How does an antibody hold a surface where hydrophobic side chains lie among charged ones? This site, on a T9SS type A sorting domain-containing protein from a Winogradskyella species, mixes hydrophobic strand residues with threonines, lysines and many aspartates. Covering the former means stripping water from the latter, which then need new partners.

Target sequence: FEIVFQNNTLSTDDEIIQDNGLSIVELTDGNVQFTIKNSNLTIDTVTIFDLQGRLIYDLDGDNSIEIYNLSNLGTSAYIAKVLLSNGQTVTQKSIKK

Starting antibody Fv: VH: QVQLQQSGPGLVKPSGTLSLTCAVSGASISSGYDFSWVRQSPGRGLEWIGGIFDGFLILYSPSLKSRVTMSVDQPKNQFSLHLTSVTAADTAVYYCARQVQLRSYWGQGTLVTVSS VL: DIQLTQSPSSLSVSVGDRVTITCRASQARIKRIAWYQQKPGKAPKLLLYAASNLESGVPSRFSGSGSGTDFTLTISSLQPEDFATYYCQHGGEQYFFGGGTKVEIK

Predicted complex (target, then binder):
């Protein structure tokens, strides 16, 4: 895969978060929690890329809340592409500490 | 209402570059939906070329990634396809689309012929 | 390395027949697919998303289901306007289409 960034503007796309409600939070133990606000939806997969477009993780889900160990990222920015149970995808940037 | 309007030449010479543009109205290209280029030829059926996710992440089909480039023009709310080193095998109807969503929208299709 | 295998590749059927089309996913992690209808010279039209949900304006004679890696599209009583080619699709990290099933008049 090749990832090419075409826009470096940070968006306040609260519509995406409000519509599906995806939240990505690093927990105190270093694991990363993915949460879908709409509890009628579940996570089918989470795909993690580095900023160079390299696929790092291809993770399965079954629930509206999933917790993953992403320690192979080290301290870095990453891109998460999340496939939901209604067929929609959500793509967000995040940082691993 | 979301509409996708395609533009670009329908004839390309062998070893040239195929270039198409998709203008999106009724939705922002950064809206959190996936926008894609898809092509269709008799011998290949529907083939995904690549996609733009949330207006910033671009992924390409592995089979085409060495020859394909996609780009986003956010001010114009458009995205474009460039496919280099074309041969007769690239002759197809090319579509832009919003893919695998609660509401699916497709461009009108552009027949691109690769011929001398 | 995801593949969607549709069967049959074509059907010869009559108005009123029950039609079943199968899409098999190469990996069990593929849990949901979409179904599209395409008529000659037209773009594909979404029929079903997330395996079984009807798109707005799609007649209720269309239905979908999935079990394991097998997904089905069913037309309970074929109508004249249903002669078309049908494709399954999955969208994850990238998008994949099945090879298509042409439904023709007998």
């Amino acid at each position: 895969f090749e990832i090419v960034f075409q826009n470096n503007t940070l968006s306040t796309d609260d519509e995406i978060i409000q519509d599906n409600g995806l939240s990505i939070v690093e927990l105190t133990d270093g694991n990363v929690q993915f949460t879908i606000k709409n509890s009628n939806l579940t996570i089918d997969t989470v795909t993690i890329f580095d900023l160079q477009g390299r696929l790092i993780y291809d993770l399965d889900g079954d629930n509206s809340i999933e917790i993953y160990n992403l320690s192979n990222l080290g301290t870095s920015a990453y891109i998460a592409k999340v496939l939901l149970s209604n067929g929609q995808t959500v793509t967000q940037k995040s940082i691993k500490k | 209402q979301v509409q996708l309007q395609q533009s670009g030449p329908g004839l390309v010479k062998p070893s040239g570059t195929l270039s198409l543009t998709c203008a999106v109205s009724g939705a922002s290209i950064s809206s959190g939906y996936d926008f894609s280029w898809v092509r269709q030829s008799p011998g290949r059926g529907l083939e995904w070329i690549g996609g733009i996710f949330d207006g910033f992440l671009i992924l390409y089909s592995p089979s085409l990634k060495s020859r394909v480039t996609m780009s986003v023009d956010q001010p114009k709310n458009q995205f474009s396809l460039h496919l280099t080193s074309v041969t007769a095998a690239d002759t197809a109807v090319y579509y832009c689309a919003r893919q695998v969503q609660l509401r699916s929208y497709w461009g009108q299709g552009t027949l691109v012929t690769v011929s001398s | 390395d995801i593949q969607l295998t549709q069967s049959p590749s074509s059907l010869s059927v009559s108005v009123g027949d029950r039609v079943t089309i199968t899409c098999r996913a190469s990996q069990a992690r593929i849990k949901r697919i979409a179904w599209y209808q395409q008529k000659p010279g037209k773009a594909p039209k979404l029929l079903l998303y997330a395996a079984s949900n009807l798109e707005s304006g799609v007649p209720s004679r269309f239905s979908g289901s999935g079990s394991g890696t097998d997904f089905t599209l069913t037309i309970s009583s074929l109508q004249p306007e249903d002669f078309a080619t049908y494709y399954c699709q999955h969208g994850g990290e990238q998008y994949f289409f099945g090879g298509g099933t042409k439904v023709e008049i007998k």

All structures and outcomes here are computed, not measured. Binder residues carry H: or L: for the heavy or light chain and are numbered sequentially along each, while target residues have no prefix. Each variant is built on the best design so far and compared with it.

In the starting design, L:Arg32 forms a salt bridge with Asp44 and a hydrogen bond to the Ser85 backbone, while L:Gly91 grazes Leu83 and Thr89. Is L:R32L/L:G91T predicted to bind more strongly or more weakly? More weakly. The leucine rests against Asp44, Leu83 and Ser85, the threonine adds little, and the pose shifts, separating L:Arg29 from Asp60. Covering Asp44 without a polar partner may be costly.

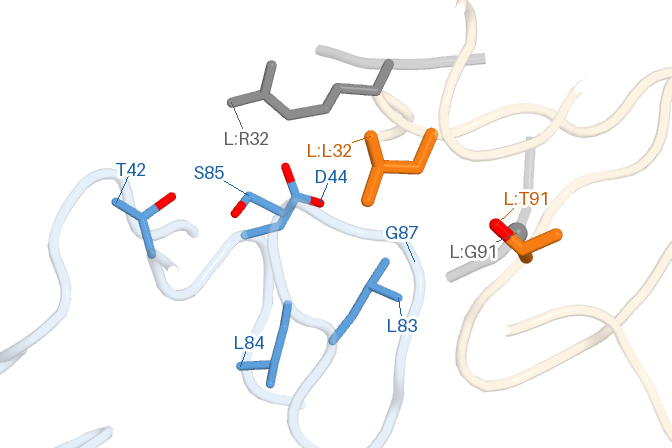
L:R32L/L:G91T near Asp44, Leu83 and Ser85, with old side chains gray, new ones orange and target residues blue. The close-ups each come from a single predicted structure, whose polar contacts are dashed; the text goes by what most predictions agree on, which may be fewer bonds.

H:Leu57 lies against Ile79, Lys81 and Thr91, L:Lys31 bonds to Asp62 and the Gly61 backbone, and L:Glu93 touches Thr47 near Asp58. True or false: H:L57Y/L:K31L/L:E93D hardly changes predicted binding? False; it deteriorates sharply, and no reliable pose emerges. A bulky tyrosine or the lost lysine charge could be responsible.

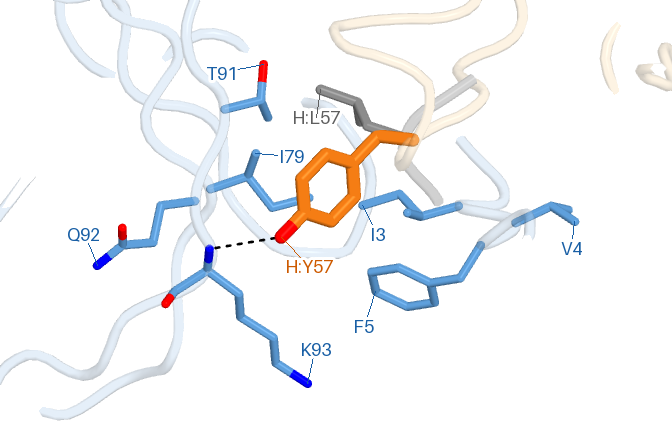
H:L57Y with target residues Ile79, Thr91, Gln92 and Lys93.

H:Leu102 touches Asn86, and the L:Gly92 backbone hydrogen-bonds to Lys81. What affinity change is expected for H:L102Q/L:G92K? A decrease. The glutamine gains a backbone hydrogen bond with Gly87, and the lysine keeps the Lys81 bond while reaching Thr45, Leu83 and Asp58. H:Phe56 loses Gln92, but otherwise the contacts do not explain the decline.

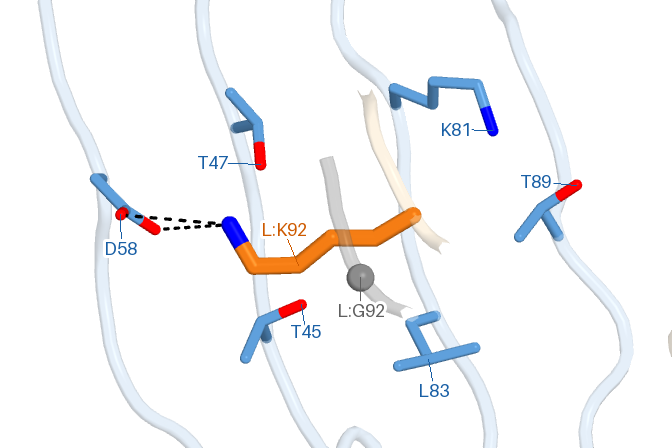
L:G92K among Thr45, Asp58, Lys81 and Leu83.

L:Lys31 and L:Arg32 pair with Asp62 and Asp44, respectively. Should L:K31L/L:R32K be kept or tossed? Tossed; predicted binding is much worse, with no dependable pose. The earlier variant carrying L:K31L fares the same way, which suggests that L:Lys31 matters, although neither variant isolates it.

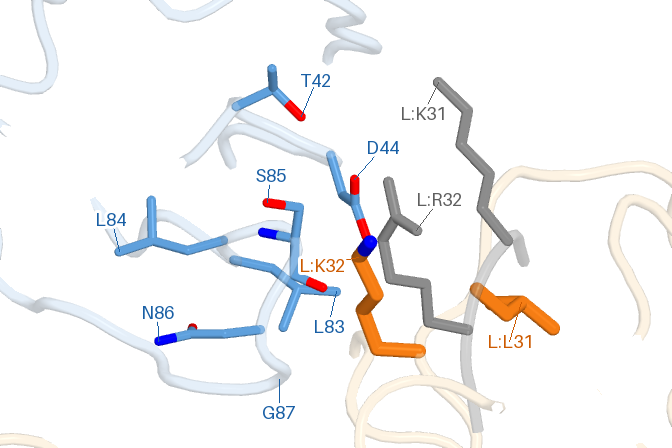
L:K31L/L:R32K laid onto the earlier design's pose, near Asp44 and Ser85.

H:Phe56 covers Ile79, Thr91, Gln92 and Lys93, and H:Leu102 meets Asn86. Does H:F56I/H:L102I affect binding? It seems to: predicted binding improves, and both substitutions are carried forward. The isoleucines keep those contacts except Ile79, and a shifted pose brings H:Phe53 onto Thr91 and H:Gln101 onto Gly87. The branched side chains may let neighboring residues settle closer, though neither earns the credit alone.

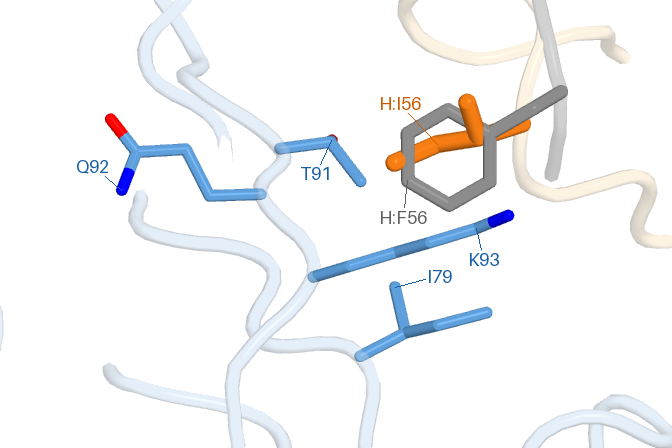
H:F56I beside Ile79, Thr91, Gln92 and Lys93, with the old binder laid onto the new pose.

H:Gln101 now touches Gly87, while L:Arg32 still holds Asp44 and Ser85. Is H:Q101G/L:R32Q a stronger or weaker binder in the model? Weaker. The glycine only brushes Gly87, while the new glutamine touches Leu83 and hydrogen-bonds to Asp44 and the Leu84 and Gly87 backbones. In this setting, those bonds apparently do not repay the lost salt bridge and packing.

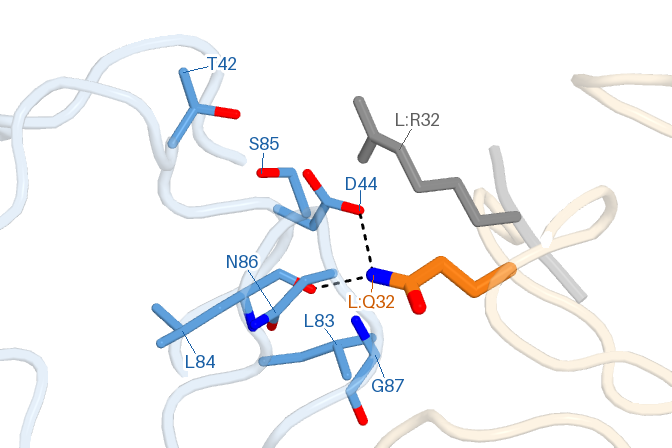
L:R32Q with Asp44, Leu83, Leu84 and Gly87.

H:Gly32 skims Thr89, H:Arg103 pairs with Asp13 and touches Ile17, and L:Arg32 pairs with Asp44. True or false: H:G32D/H:R103D/L:R32Y leaves computed binding much as it is? False; it falls steeply. Neither new aspartate finds a steady partner, the tyrosine merely leans on Asp44 and Ser85, and H:Leu57 leaves Lys81 as the pose moves. So large a swing toward negative charge probably suits this acidic site poorly.

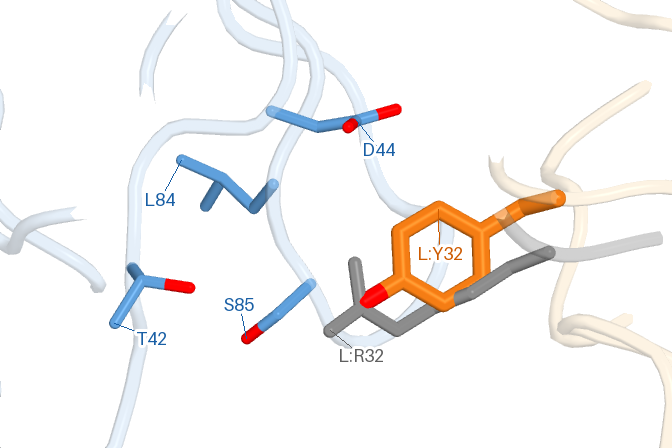
L:R32Y next to Asp44 and Ser85.

H:Tyr33 hydrogen-bonds to Asp14 and rests on Ile17, whereas L:Tyr95 scarcely reaches Thr89. What is the expected affinity change for H:Y33S/L:Y95G? None to speak of, and the tyrosines stay. Neither replacement keeps a steady contact, suggesting that these rings contribute little here.

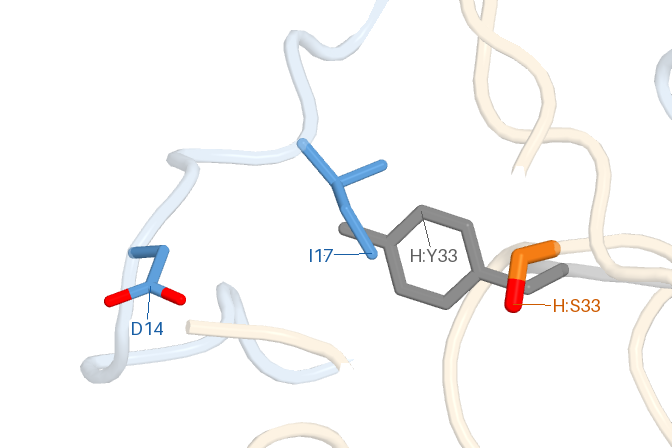
H:Y33S beside Asp14 and Ile17.

H:Ile56 lies along Thr91, Gln92 and Lys93, while H:Arg103 and L:Arg32 pair with Asp13 and Asp44. Briefly, what does H:I56K/H:R103K/L:R32G do to predicted binding? It impairs it severely. H:Lys56 bonds to the Thr91 backbone and H:Lys103 pairs with Glu15, but the glycine holds nothing, and the shifted pose loses neighboring contacts with Thr91 and Gly87. The new polar links seem poor compensation for lost packing and an abandoned Asp44.

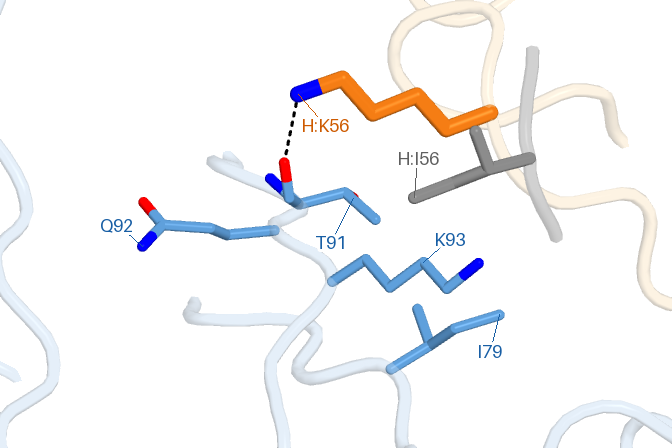
H:I56K near Thr91, Gln92 and Lys93.

H:Phe53 covers Lys81 and Thr91, H:Asp54 bonds to the Thr91 backbone, and H:Arg103 pairs with Asp13. Keep or toss H:F53D/H:D54G/H:R103D? Either, since predicted binding is about the same; the best design so far stands. The Asp13 bridge and most of this Thr91 contact go, but H:Asp53 and H:Asp34 both form salt bridges with Lys81, which may offset the losses.

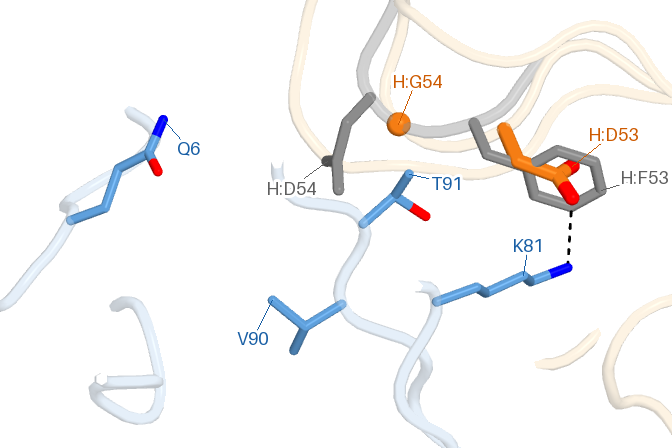
H:F53D/H:D54G with Lys81 and Thr91.

H:Leu57 nestles among Phe49, Ile79, Lys81 and Thr91, and H:Tyr105 touches Asp13. Does H:L57I/H:Y105M affect binding? It appears to: modelled binding weakens greatly. The isoleucine retains only Ile79, the methionine has no steady contact, and the shifted pose breaks neighboring contacts with Thr91 and Lys93. Leucine's shape probably fits this patch better than its isomer's, though the tyrosine's loss may contribute.

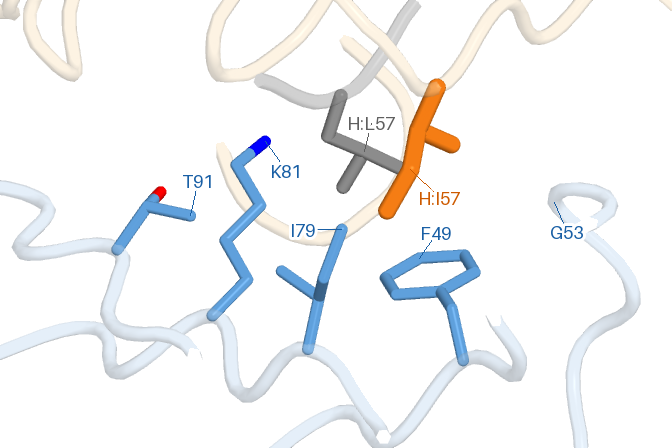
H:L57I among Phe49, Ile79, Lys81 and Thr91.

H:Asp34 hydrogen-bonds to Thr89, and L:His90 lightly touches Leu83. Is H:D34R/L:H90Y predicted to be stronger or weaker? Far weaker, with no trustworthy pose to inspect. An arginine near Lys81 could bring repulsion, and either larger side chain could crowd the interface.

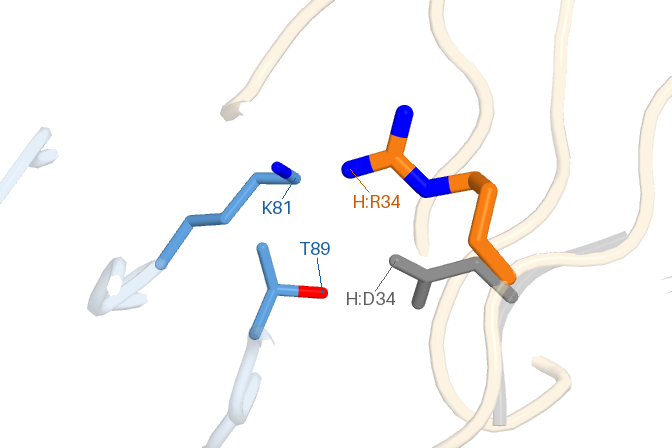
H:D34R laid onto the earlier design's pose, beside Lys81 and Thr89.

H:Phe53 spans Lys81 and Thr91, while L:Ala50 sits against Asn86. True or false: H:F53V/L:A50G makes little difference to predicted binding? False; it deteriorates greatly. The valine keeps only Thr91, and the glycine hardly reaches Asn86. As the pose moves, H:Asp34 trades Thr89 for Lys81 and H:Asp54 releases Thr91. Shrinking both side chains may remove support without supplying a charged partner in its place.

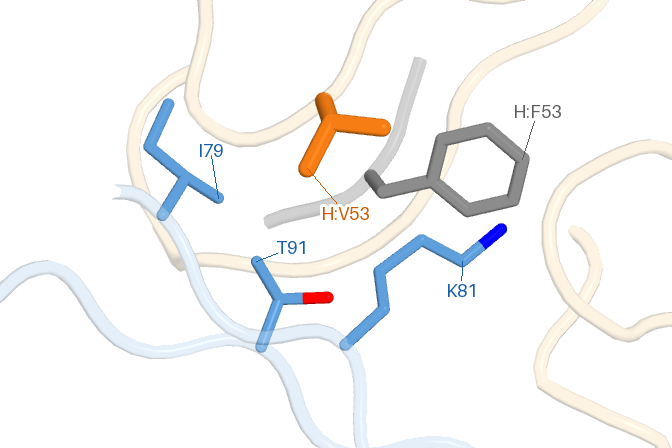
H:F53V near Ile79, Lys81 and Thr91.

H:Phe53 and H:Asp54 both meet Thr91, and H:Arg98 forms a salt bridge with Asp13. What affinity change is expected from H:F53M/H:D54E/H:R98L? A decrease. Methionine and glutamate preserve their predecessors' contacts, but the leucine finds no partner and the pose shifts. The missing salt bridge is a plausible cause, though it is not isolated.

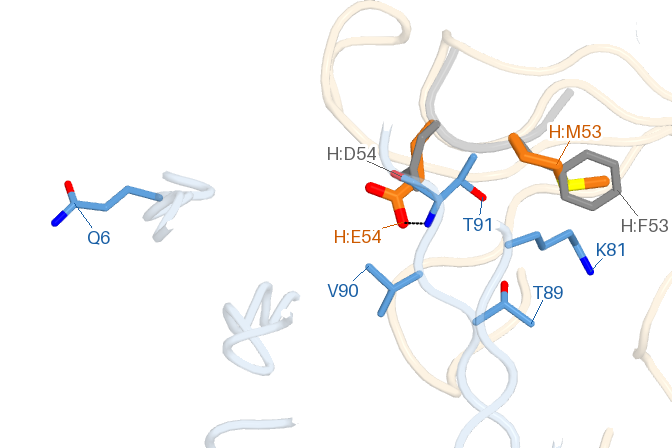
H:F53M/H:D54E beside Lys81 and Thr91.

H:Ile56 covers Thr91 through Lys93, L:Arg29 pairs with Asp58 and Asp60, and L:Glu93 touches Thr47 near Asp58. In brief, what does H:I56Y/L:R29K/L:E93Q do to computed binding? It impairs it badly. The tyrosine only grazes Lys93, the lysine keeps a salt bridge to Asp58 alone, and H:Phe53 and H:Asp54 slip off Thr91. Lost strand packing likely outweighs any relief from removing the glutamate's charge.

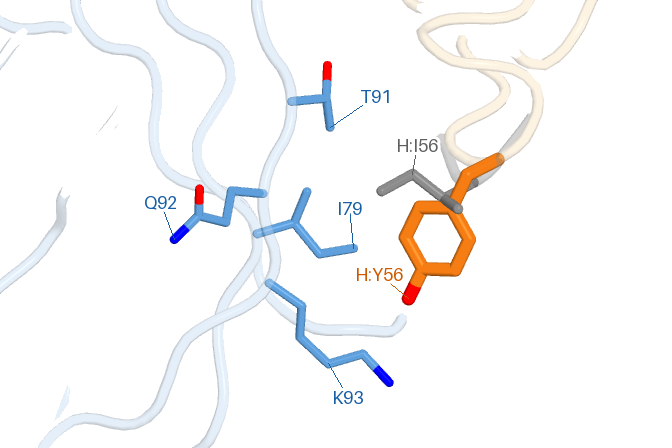
H:I56Y with Thr91, Gln92 and Lys93.

H:Asp54 bonds to the Thr91 backbone, H:Gln101 touches Gly87, and L:Arg32 holds Asp44 and Ser85. Keep or toss H:D54G/H:Q101G/L:R32Q? Keep; predicted binding improves, and all three are carried forward. The glycines make only glancing contact, the glutamine bonds to Asp44 and the Leu84 and Gly87 backbones, and L:Lys31 gains the Asp44 backbone. The other two substitutions lose ground without H:D54G, so it makes the difference in this combination. Perhaps removing that aspartate eases loop strain or charge repulsion.

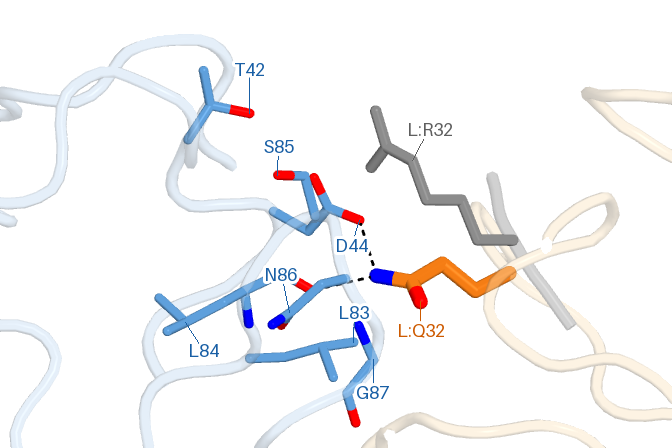
L:R32Q among Asp44, Leu84, Ser85 and Gly87.

H:Val100 just brushes Gly87, and L:Ala51 has no steady target contact. Does H:V100N/L:A51T affect binding? It seems to: modelled binding improves, and both are kept. The asparagine settles on Ile17 and H:Tyr33 gains packing and a backbone hydrogen bond at Asp14, although L:Arg29 loses Asp58. A closer fit to the helix may explain the gain, but the threonine, still out of contact, could act indirectly.

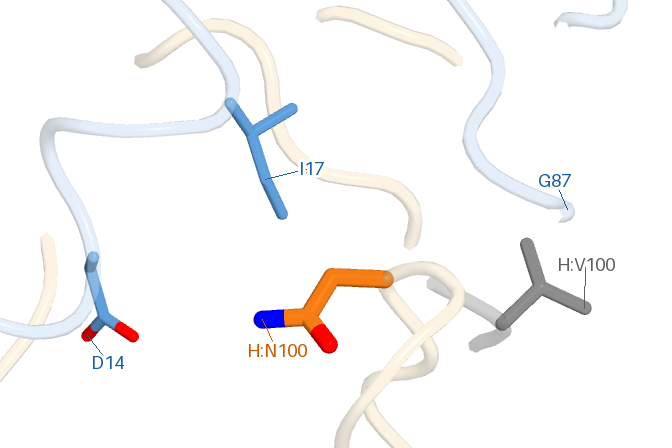
H:V100N near Asp14, Ile17 and Gly87.

This is the best design overall, predicted to bind far better than the start. It carries H:D54G/H:F56I/H:V100N/H:Q101G/H:L102I/L:R32Q/L:A51T.

Final sequence: VH: QVQLQQSGPGLVKPSGTLSLTCAVSGASISSGYDFSWVRQSPGRGLEWIGGIFGGILILYSPSLKSRVTMSVDQPKNQFSLHLTSVTAADTAVYYCARQNGIRSYWGQGTLVTVSS VL: DIQLTQSPSSLSVSVGDRVTITCRASQARIKQIAWYQQKPGKAPKLLLYATSNLESGVPSRFSGSGSGTDFTLTISSLQPEDFATYYCQHGGEQYFFGGGTKVEIK

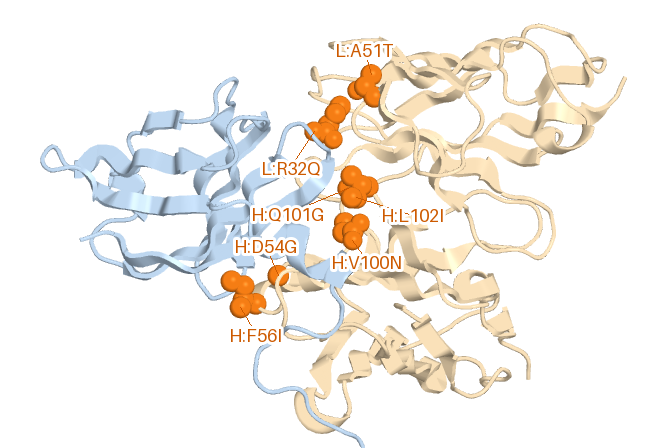
The whole final complex, with the target pale blue, the binder pale orange and side chains that differ from the start as orange spheres.

What, then, does this target want? The predictions favor well-fitted hydrophobic side chains over the strands bearing Phe49, Ile79, Lys81 and Thr91 through Lys93, supplied by H:Phe53, H:Ile56, H:Leu57 and H:Leu59. Around them they favor polar partners: H:Asp34 for Thr89, the L:Gly92 backbone for Lys81, positive L:Lys31 for Asp62, and a hydrogen-bond donor at L:32 for Asp44, either arginine or, alongside H:Gly54 and H:Gly101, glutamine. H:Tyr33, H:Arg98 and H:Asn100 meet the helix at Asp14 and Ile17, though the tyrosine earlier appears dispensable.

The predictions disfavor tyrosine or lysine at H:56, isoleucine or tyrosine at H:57, valine at H:53, arginine at H:34, leucine at L:31, and leucine, tyrosine or glycine at L:32. Because these substitutions all come in combinations, each is a warning rather than a verdict on a single residue.